Side-chain swaps in a minibinder against a Priestia WXG100 protein

The binder covers a long, mostly helical surface on its target, a WXG100 family type VII secretion protein from Priestia. Leucines, valines and aromatic residues make up much of this surface, interspersed with lysines and glutamates, and a tryptophan-bearing loop lies at one end. The 85-residue minibinder meets it with two helices.

Target sequence: MIDEKKLEKYKRELEDLDTLSTKLDSFISNLRAEQLLVKNKVEELTTWKSANAKDAFQQEMESYFDTFTKKIDALEKAEKEVKHAKTKVKHMMMLEEIPTGPKW

Starting binder sequence: NEEEEEEEEEEEDEEEKEAERRLKKAIKRIRRLMKKIEDNIKKLRKLLKEKDYKGAAEVILQILEAVKEFLDINREIIRILAILQ

All structures and outcomes here are model predictions, untested by experiment. Each variant is made from, and compared with, the best design so far, called the incumbent. Target residues are identified as such, and all others belong to the binder.

1. Leu23Ile alters a first-helix residue that rests against target Phe57. Variant and incumbent are predicted to bind about equally, and the swap is not kept. Isoleucine reaches the same ring, which suggests that either branching pattern suits a hydrophobic side chain of this size.

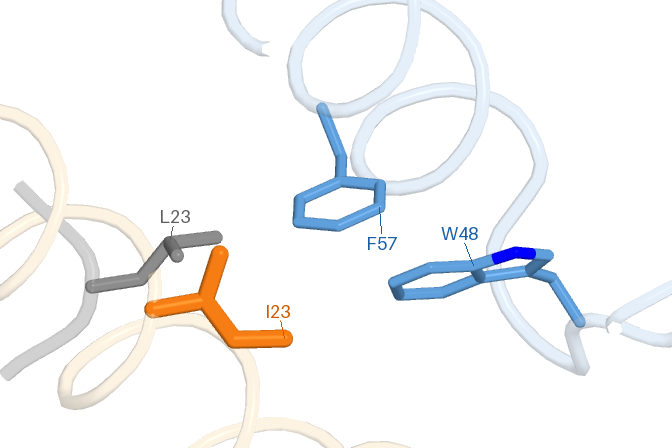
Leu23Ile near target Trp48 and Phe57, with the old side chain in gray, the new one in orange and target residues in blue. Here and below, any dashes link polar atoms that lie close in one sampled model; the text counts only contacts that most of the models share.

2. Glu16Arg reverses the charge of a first-helix residue with no lasting target contact. With this swap, modelled binding stays essentially unchanged, and the incumbent stands. Arginine only grazes target Lys49, probably too lightly for its charge to matter.

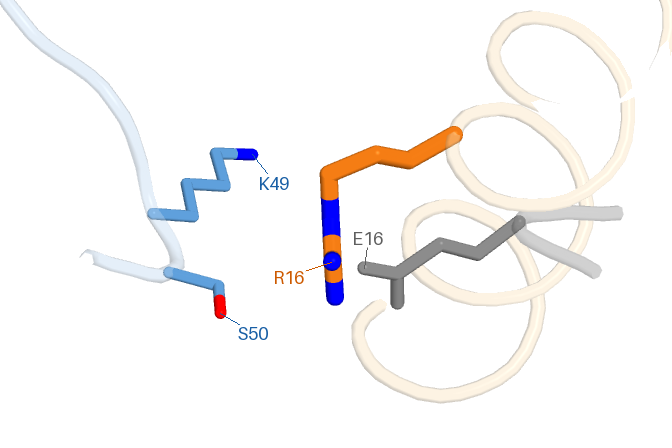
Glu16Arg beside target Lys49 and Ser50.

3. Glu38Arg + Arg45Glu + Tyr53Leu + Ile63Met spans both helices. Glu38 and Arg45 form salt bridges with target Lys71 and Glu81, respectively; Tyr53 lies against target Glu13, Leu17 and Ala85; Ile63 skims target Leu75. Carrying these swaps, the binder is predicted to bind far worse, and none is kept. No reliable bound arrangement emerges. Turning two salt bridges into like-charge pairs is a plausible cause, although no swap is isolated.

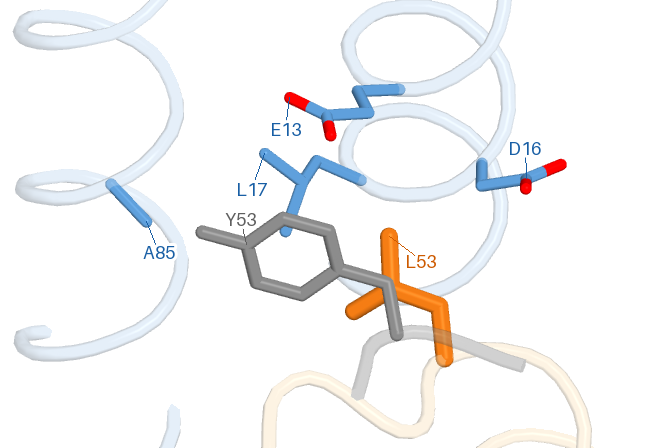
Tyr53Leu with target Glu13, Asp16, Leu17 and Ala85.

4. Glu20Asp + Arg45Glu + Asn74Lys + Leu84Trp also spans both helices. Glu20 has no stable partner, Arg45 pairs with target Glu81, and Leu84 brushes target Trp48 and Lys49. Asn74 hydrogen-bonds to target Glu34 and Tyr64 and touches target Val38. The predicted effect on affinity is detrimental, so the incumbent stays. The variant cannot be placed with confidence; disruption of the salt bridge or the hydrogen bonds may contribute.

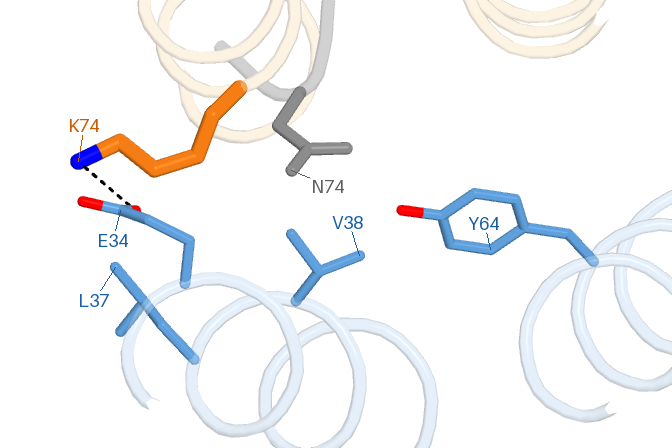
Asn74Lys among target Glu34, Leu37, Val38 and Tyr64.

5. Glu20Arg changes a first-helix residue that makes no consistent contact. The prediction is little change in binding, and glutamate stays. Arginine just reaches target Ala53, which offers no charge to pair with, so it probably adds little.

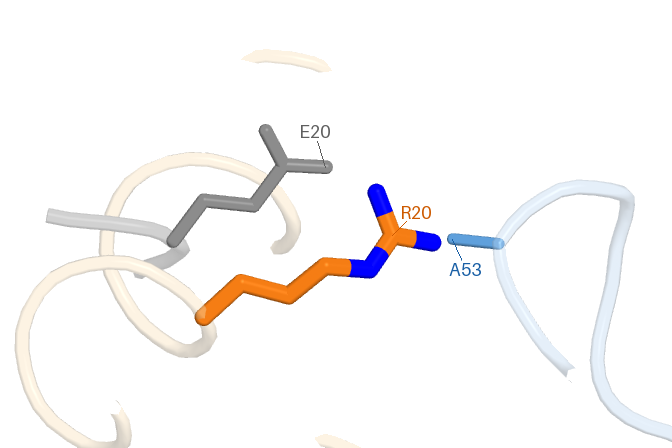
Glu20Arg near target Ala53.

6. Asp13Val + Leu44Met + Tyr53Phe involves three different settings. Asp13 has no steady partner, Leu44 grazes target Ala78, and Tyr53 meets target Glu13, Leu17 and Ala85. Against the incumbent, the variant is predicted to bind tighter, and all three swaps carry forward. Met44 settles against target Ala78, Phe53 keeps the tyrosine's contacts and adds target Val89, and Val13 remains unengaged. Fuller nonpolar packing likely helps, though the credit cannot be divided.

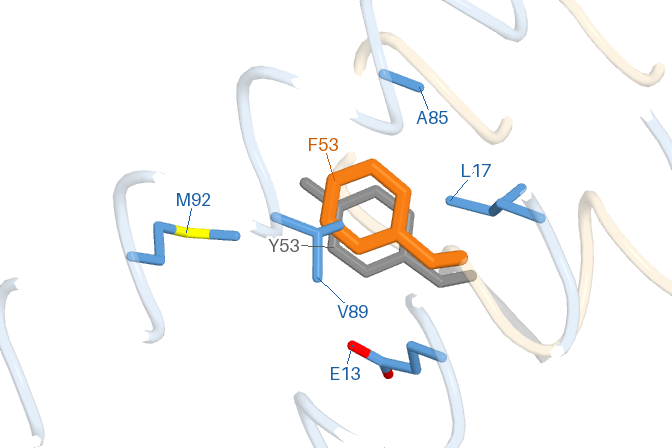
Tyr53Phe with target Glu13, Leu17, Ala85 and Val89, the old binder superimposed on the new pose.

7. Lys24Pro + Glu38Asp + Met44Phe + Leu84Phe falls mostly in the first helix. Lys24 and Glu38 lightly touch target Glu60 and Lys71, respectively; Met44 meets target Ala78, and Leu84 meets target Leu45 and Phe57. With these swaps, binding is expected to weaken, and none is retained. Asp38 lies against target Lys71, Phe44 adds target Leu24, and Phe84 shifts to target Trp48 and Ala53, but Phe53 loses target Ala85 and Val89. Pro24 makes no lasting contact and, lacking a backbone amide hydrogen, may distort its helix.

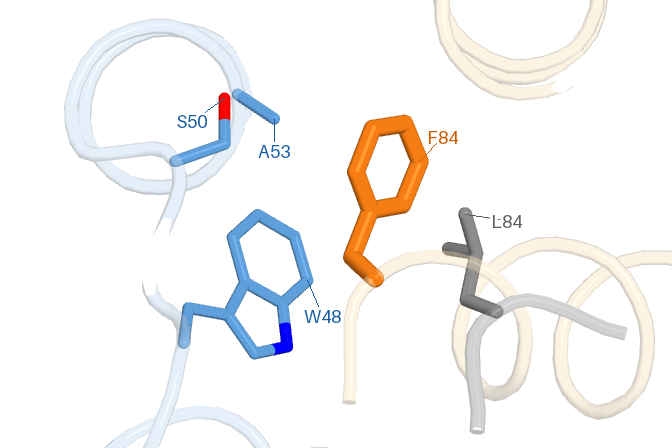
Leu84Phe with target Trp48, Ser50 and Ala53, the old binder superimposed on the new pose.

8. Ile78Val shortens a second-helix side chain that sits against target Val38. Carrying it, the binder is predicted to bind worse than the incumbent, so isoleucine stays. Valine contacts target Leu37 instead, and Met34 loses target Thr67. Isoleucine's extra carbon may be needed for a snug fit here.

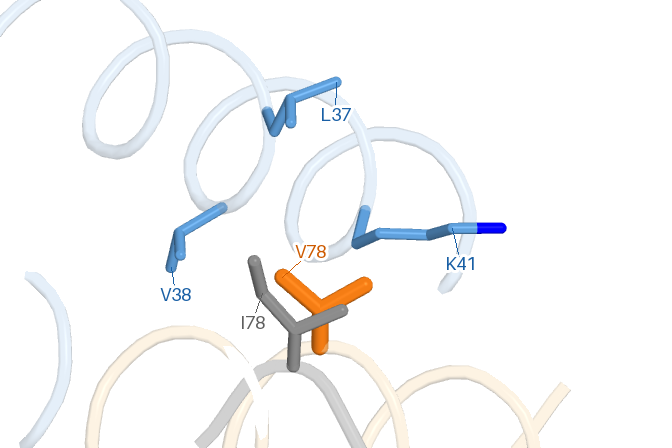
Ile78Val beside target Leu37, Val38 and Lys41.

9. Glu16Asp + Arg45Lys + Phe53Met preserves every charge. Glu16 lacks a regular partner, Arg45 forms a salt bridge with target Glu81, and Phe53 touches target Glu13, Leu17, Ala85 and Val89. The computed effect on affinity is detrimental, and the incumbent stands. Lys45 still touches target Glu81 but without the bridge, Met53 loses target Leu17, and Asp16 merely brushes target Lys49. Either loss could contribute.

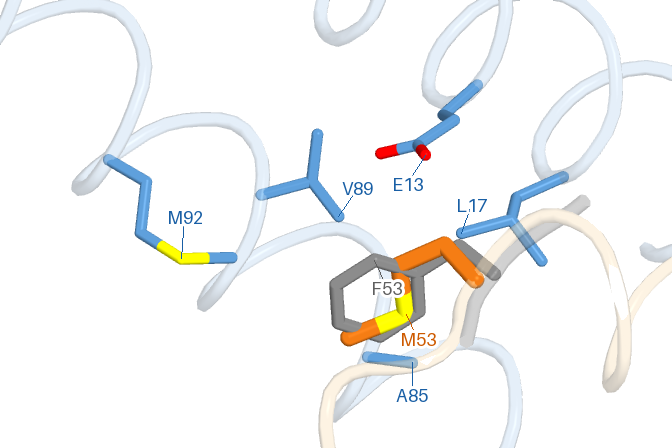
Phe53Met with target Glu13, Leu17, Ala85 and Val89.

10. Gln85Leu replaces the C-terminal residue, which hydrogen-bonds to target Glu44 and leans on target Trp48. The prediction is enhanced binding, and this variant becomes the incumbent. Leucine lies against target Glu44 and Leu45, while Ile78 gains target Leu37. Nonpolar contact at the start of the target's loop apparently outweighs a hydrogen bond for which water may compete.

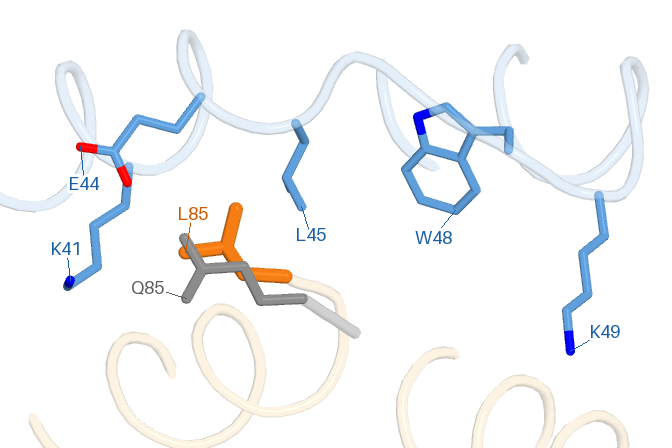
Gln85Leu near target Glu44, Leu45 and Trp48.

11. Met34Phe + Glu38Asp + Leu64Gly + Phe70Thr changes the middle of the interface. Met34 touches target Thr67 and Lys71, and Glu38 pairs with that lysine. Leu64 covers target Lys23, Leu24 and Phe27, and Phe70 meets target Leu31 and Phe68. Relative to the incumbent, the variant binds tighter in the model, and all four swaps carry forward. Phe34 adds target Phe68 and Asp38 keeps the salt bridge, whereas Gly64 and Thr70 make only glancing contacts. The smaller residues may let the helices reseat around the new ring, since Ala56 also gains target Leu20, but individual contributions are unresolved.

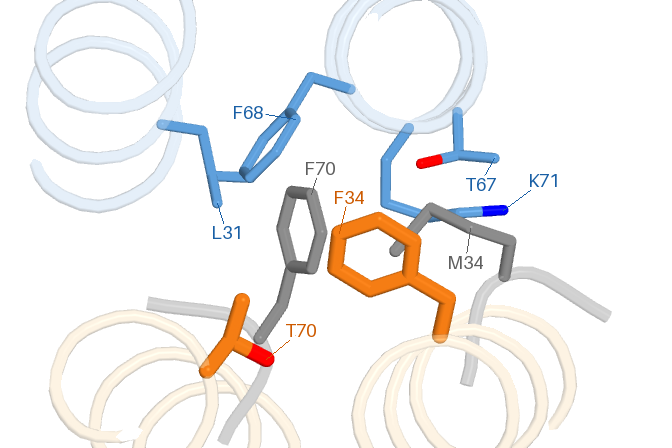
Met34Phe + Phe70Thr with target Leu31, Thr67, Phe68 and Lys71.

12. Ile27Met + Leu48Tyr + Phe53Met + Leu81Ala alters four hydrophobic residues. Ile27 touches target Tyr64, Leu48 target Val82, Phe53 target Glu13 and Leu17, and Leu81 target Lys41 and Met61. When these swaps are applied, binding is predicted to weaken, so they are dropped. Met27 adds target Glu60, Tyr48 adds target Leu17 and Leu20, and Met53 meets target Asp16 and Leu17. Ala81 touches only target Phe57. The space left by leucine may cost more than the added contacts return, though the swaps are not separated.

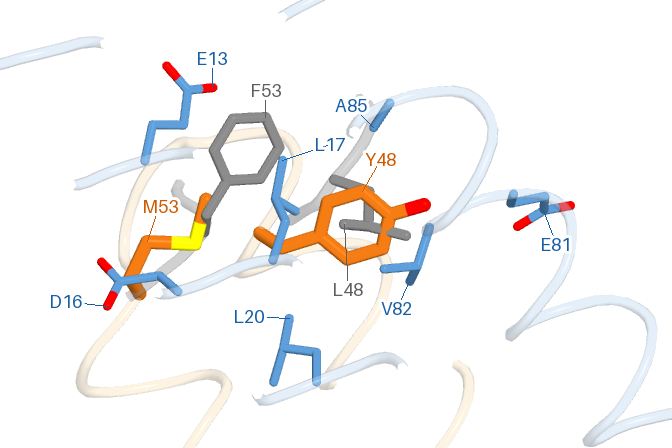
Leu48Tyr + Phe53Met among target Glu13, Asp16, Leu17, Leu20 and Val82.

13. Leu23Tyr replaces a leucine now resting on target Phe57 and Met61. Carrying tyrosine, the binder is predicted to bind far worse, and leucine stays. Tyrosine keeps both partners and adds target Glu60, but contacts elsewhere disappear, including Ile37 with target Lys71 and Ala56 with target Leu20. As isoleucine is tolerated here, the larger, hydroxyl-bearing ring probably fits poorly and displaces the binder.

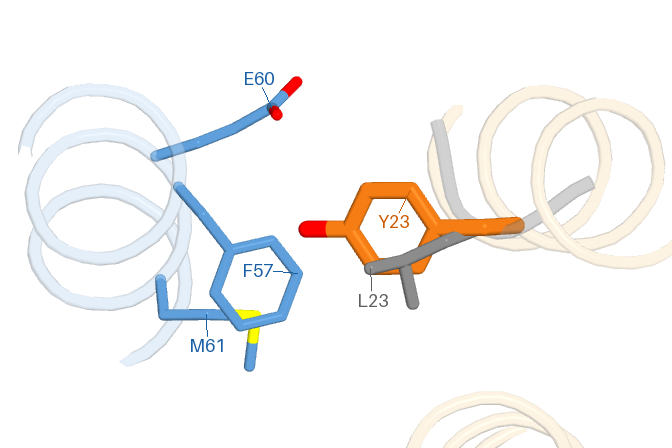
Leu23Tyr beside target Phe57, Glu60 and Met61.

14. Phe53Glu puts an acid early in the second helix, where the ring touches target Glu13 and Leu17. No appreciable effect on affinity is expected, and phenylalanine is retained. Glutamate keeps both contacts despite sharing the charge of target Glu13. Its methylene groups may supply enough packing while water screens the charge.

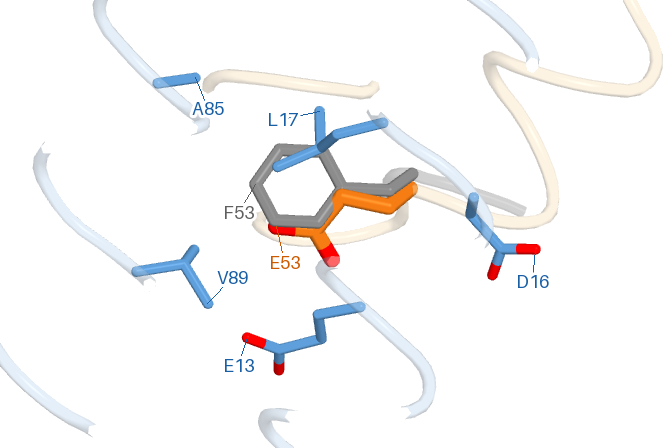
Phe53Glu with target Glu13, Asp16, Leu17, Ala85 and Val89.

15. Glu20Val changes a residue that now lies against target Phe57. The model calls for enhanced binding, and the swap carries forward. Valine contacts target Ala56 and Phe57, while Glu12 gains target Lys49 and Val13 gains target Lys49 and Ser50. A compact hydrophobic group likely suits this nonpolar patch better than a charged one, consistent with arginine bringing no gain earlier.

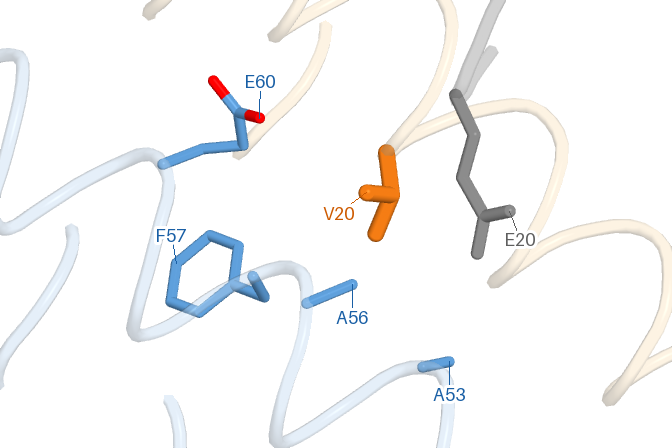
Glu20Val near target Ala53, Ala56, Phe57 and Glu60.

16. Lys54Gln neutralizes a second-helix residue linked to target Asp16 by a backbone hydrogen bond. Variant and incumbent are predicted to bind alike, so lysine stays. Glutamine only skims target Asp16, suggesting that this peripheral bond contributes little.

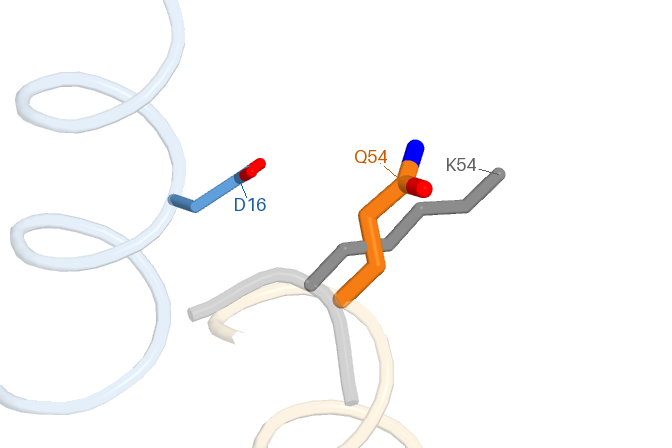
Lys54Gln beside target Asp16.

17. Ala57Ile enlarges a second-helix residue in faint contact with target Asp16 and Leu20. With this swap, computed binding remains about the same, and alanine stays. Isoleucine meets target Asp16, Thr19 and Leu20, and Lys54 gains a salt bridge to target Asp16. However, Met44 loses target Leu20 and Ile60 loses target Phe27, so gains and losses may cancel.

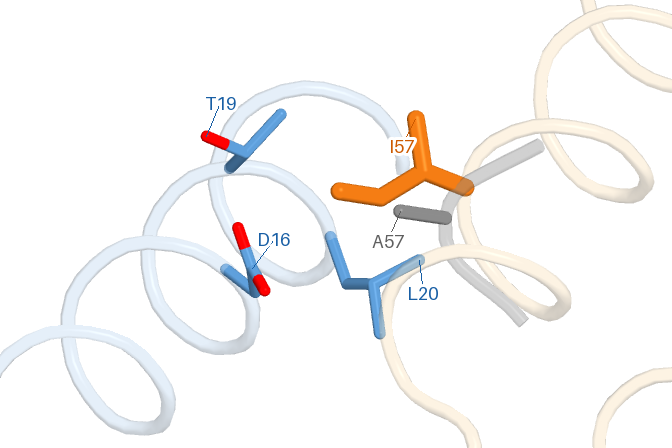
Ala57Ile with target Asp16, Thr19 and Leu20.

The best design overall is variant 15, which differs from the start by Asp13Val + Glu20Val + Met34Phe + Glu38Asp + Leu44Met + Tyr53Phe + Leu64Gly + Phe70Thr + Gln85Leu. It is predicted to bind far better than the starting binder, with a confidently modelled interface.

Final binder sequence: NEEEEEEEEEEEVEEEKEAVRRLKKAIKRIRRLFKKIDDNIKKMRKLLKEKDFKGAAEVILQIGEAVKETLDINREIIRILAILL

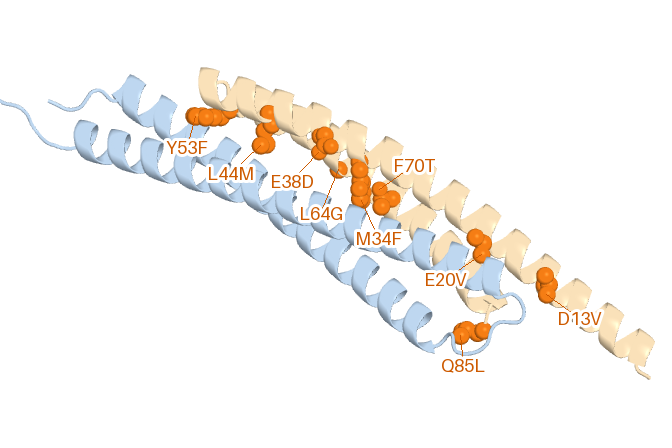
The final complex, with the target in pale blue, the binder in pale orange and side chains that differ from the start as orange spheres.

Against this target, the predictions favor a long hydrophobic face with well-matched side-chain sizes. Single swaps give the clearest evidence: valine at binder position 20 and leucine or isoleucine at 23 against target Phe57, isoleucine at 78, and leucine at 85 beside target Leu45. Grouped swaps support Met44 against target Ala78, and Phe34 against target Phe68 together with small residues at 64 and 70. Ile30, Ile41, Ile60, Val67, Leu81 and Leu84 extend this face in the final model, while position 53 accepts either phenylalanine or glutamate.

The favored designs also keep an acid at 38 for target Lys71, Arg45 for target Glu81, and Asn74 for target Glu34 and Tyr64, although none of these is varied alone. The predictions argue strongly against tyrosine at 23 and plainly against valine at 78. More tentatively, they disfavor reversed salt-bridge charges, lysine at 74, proline within the first helix and alanine at 81.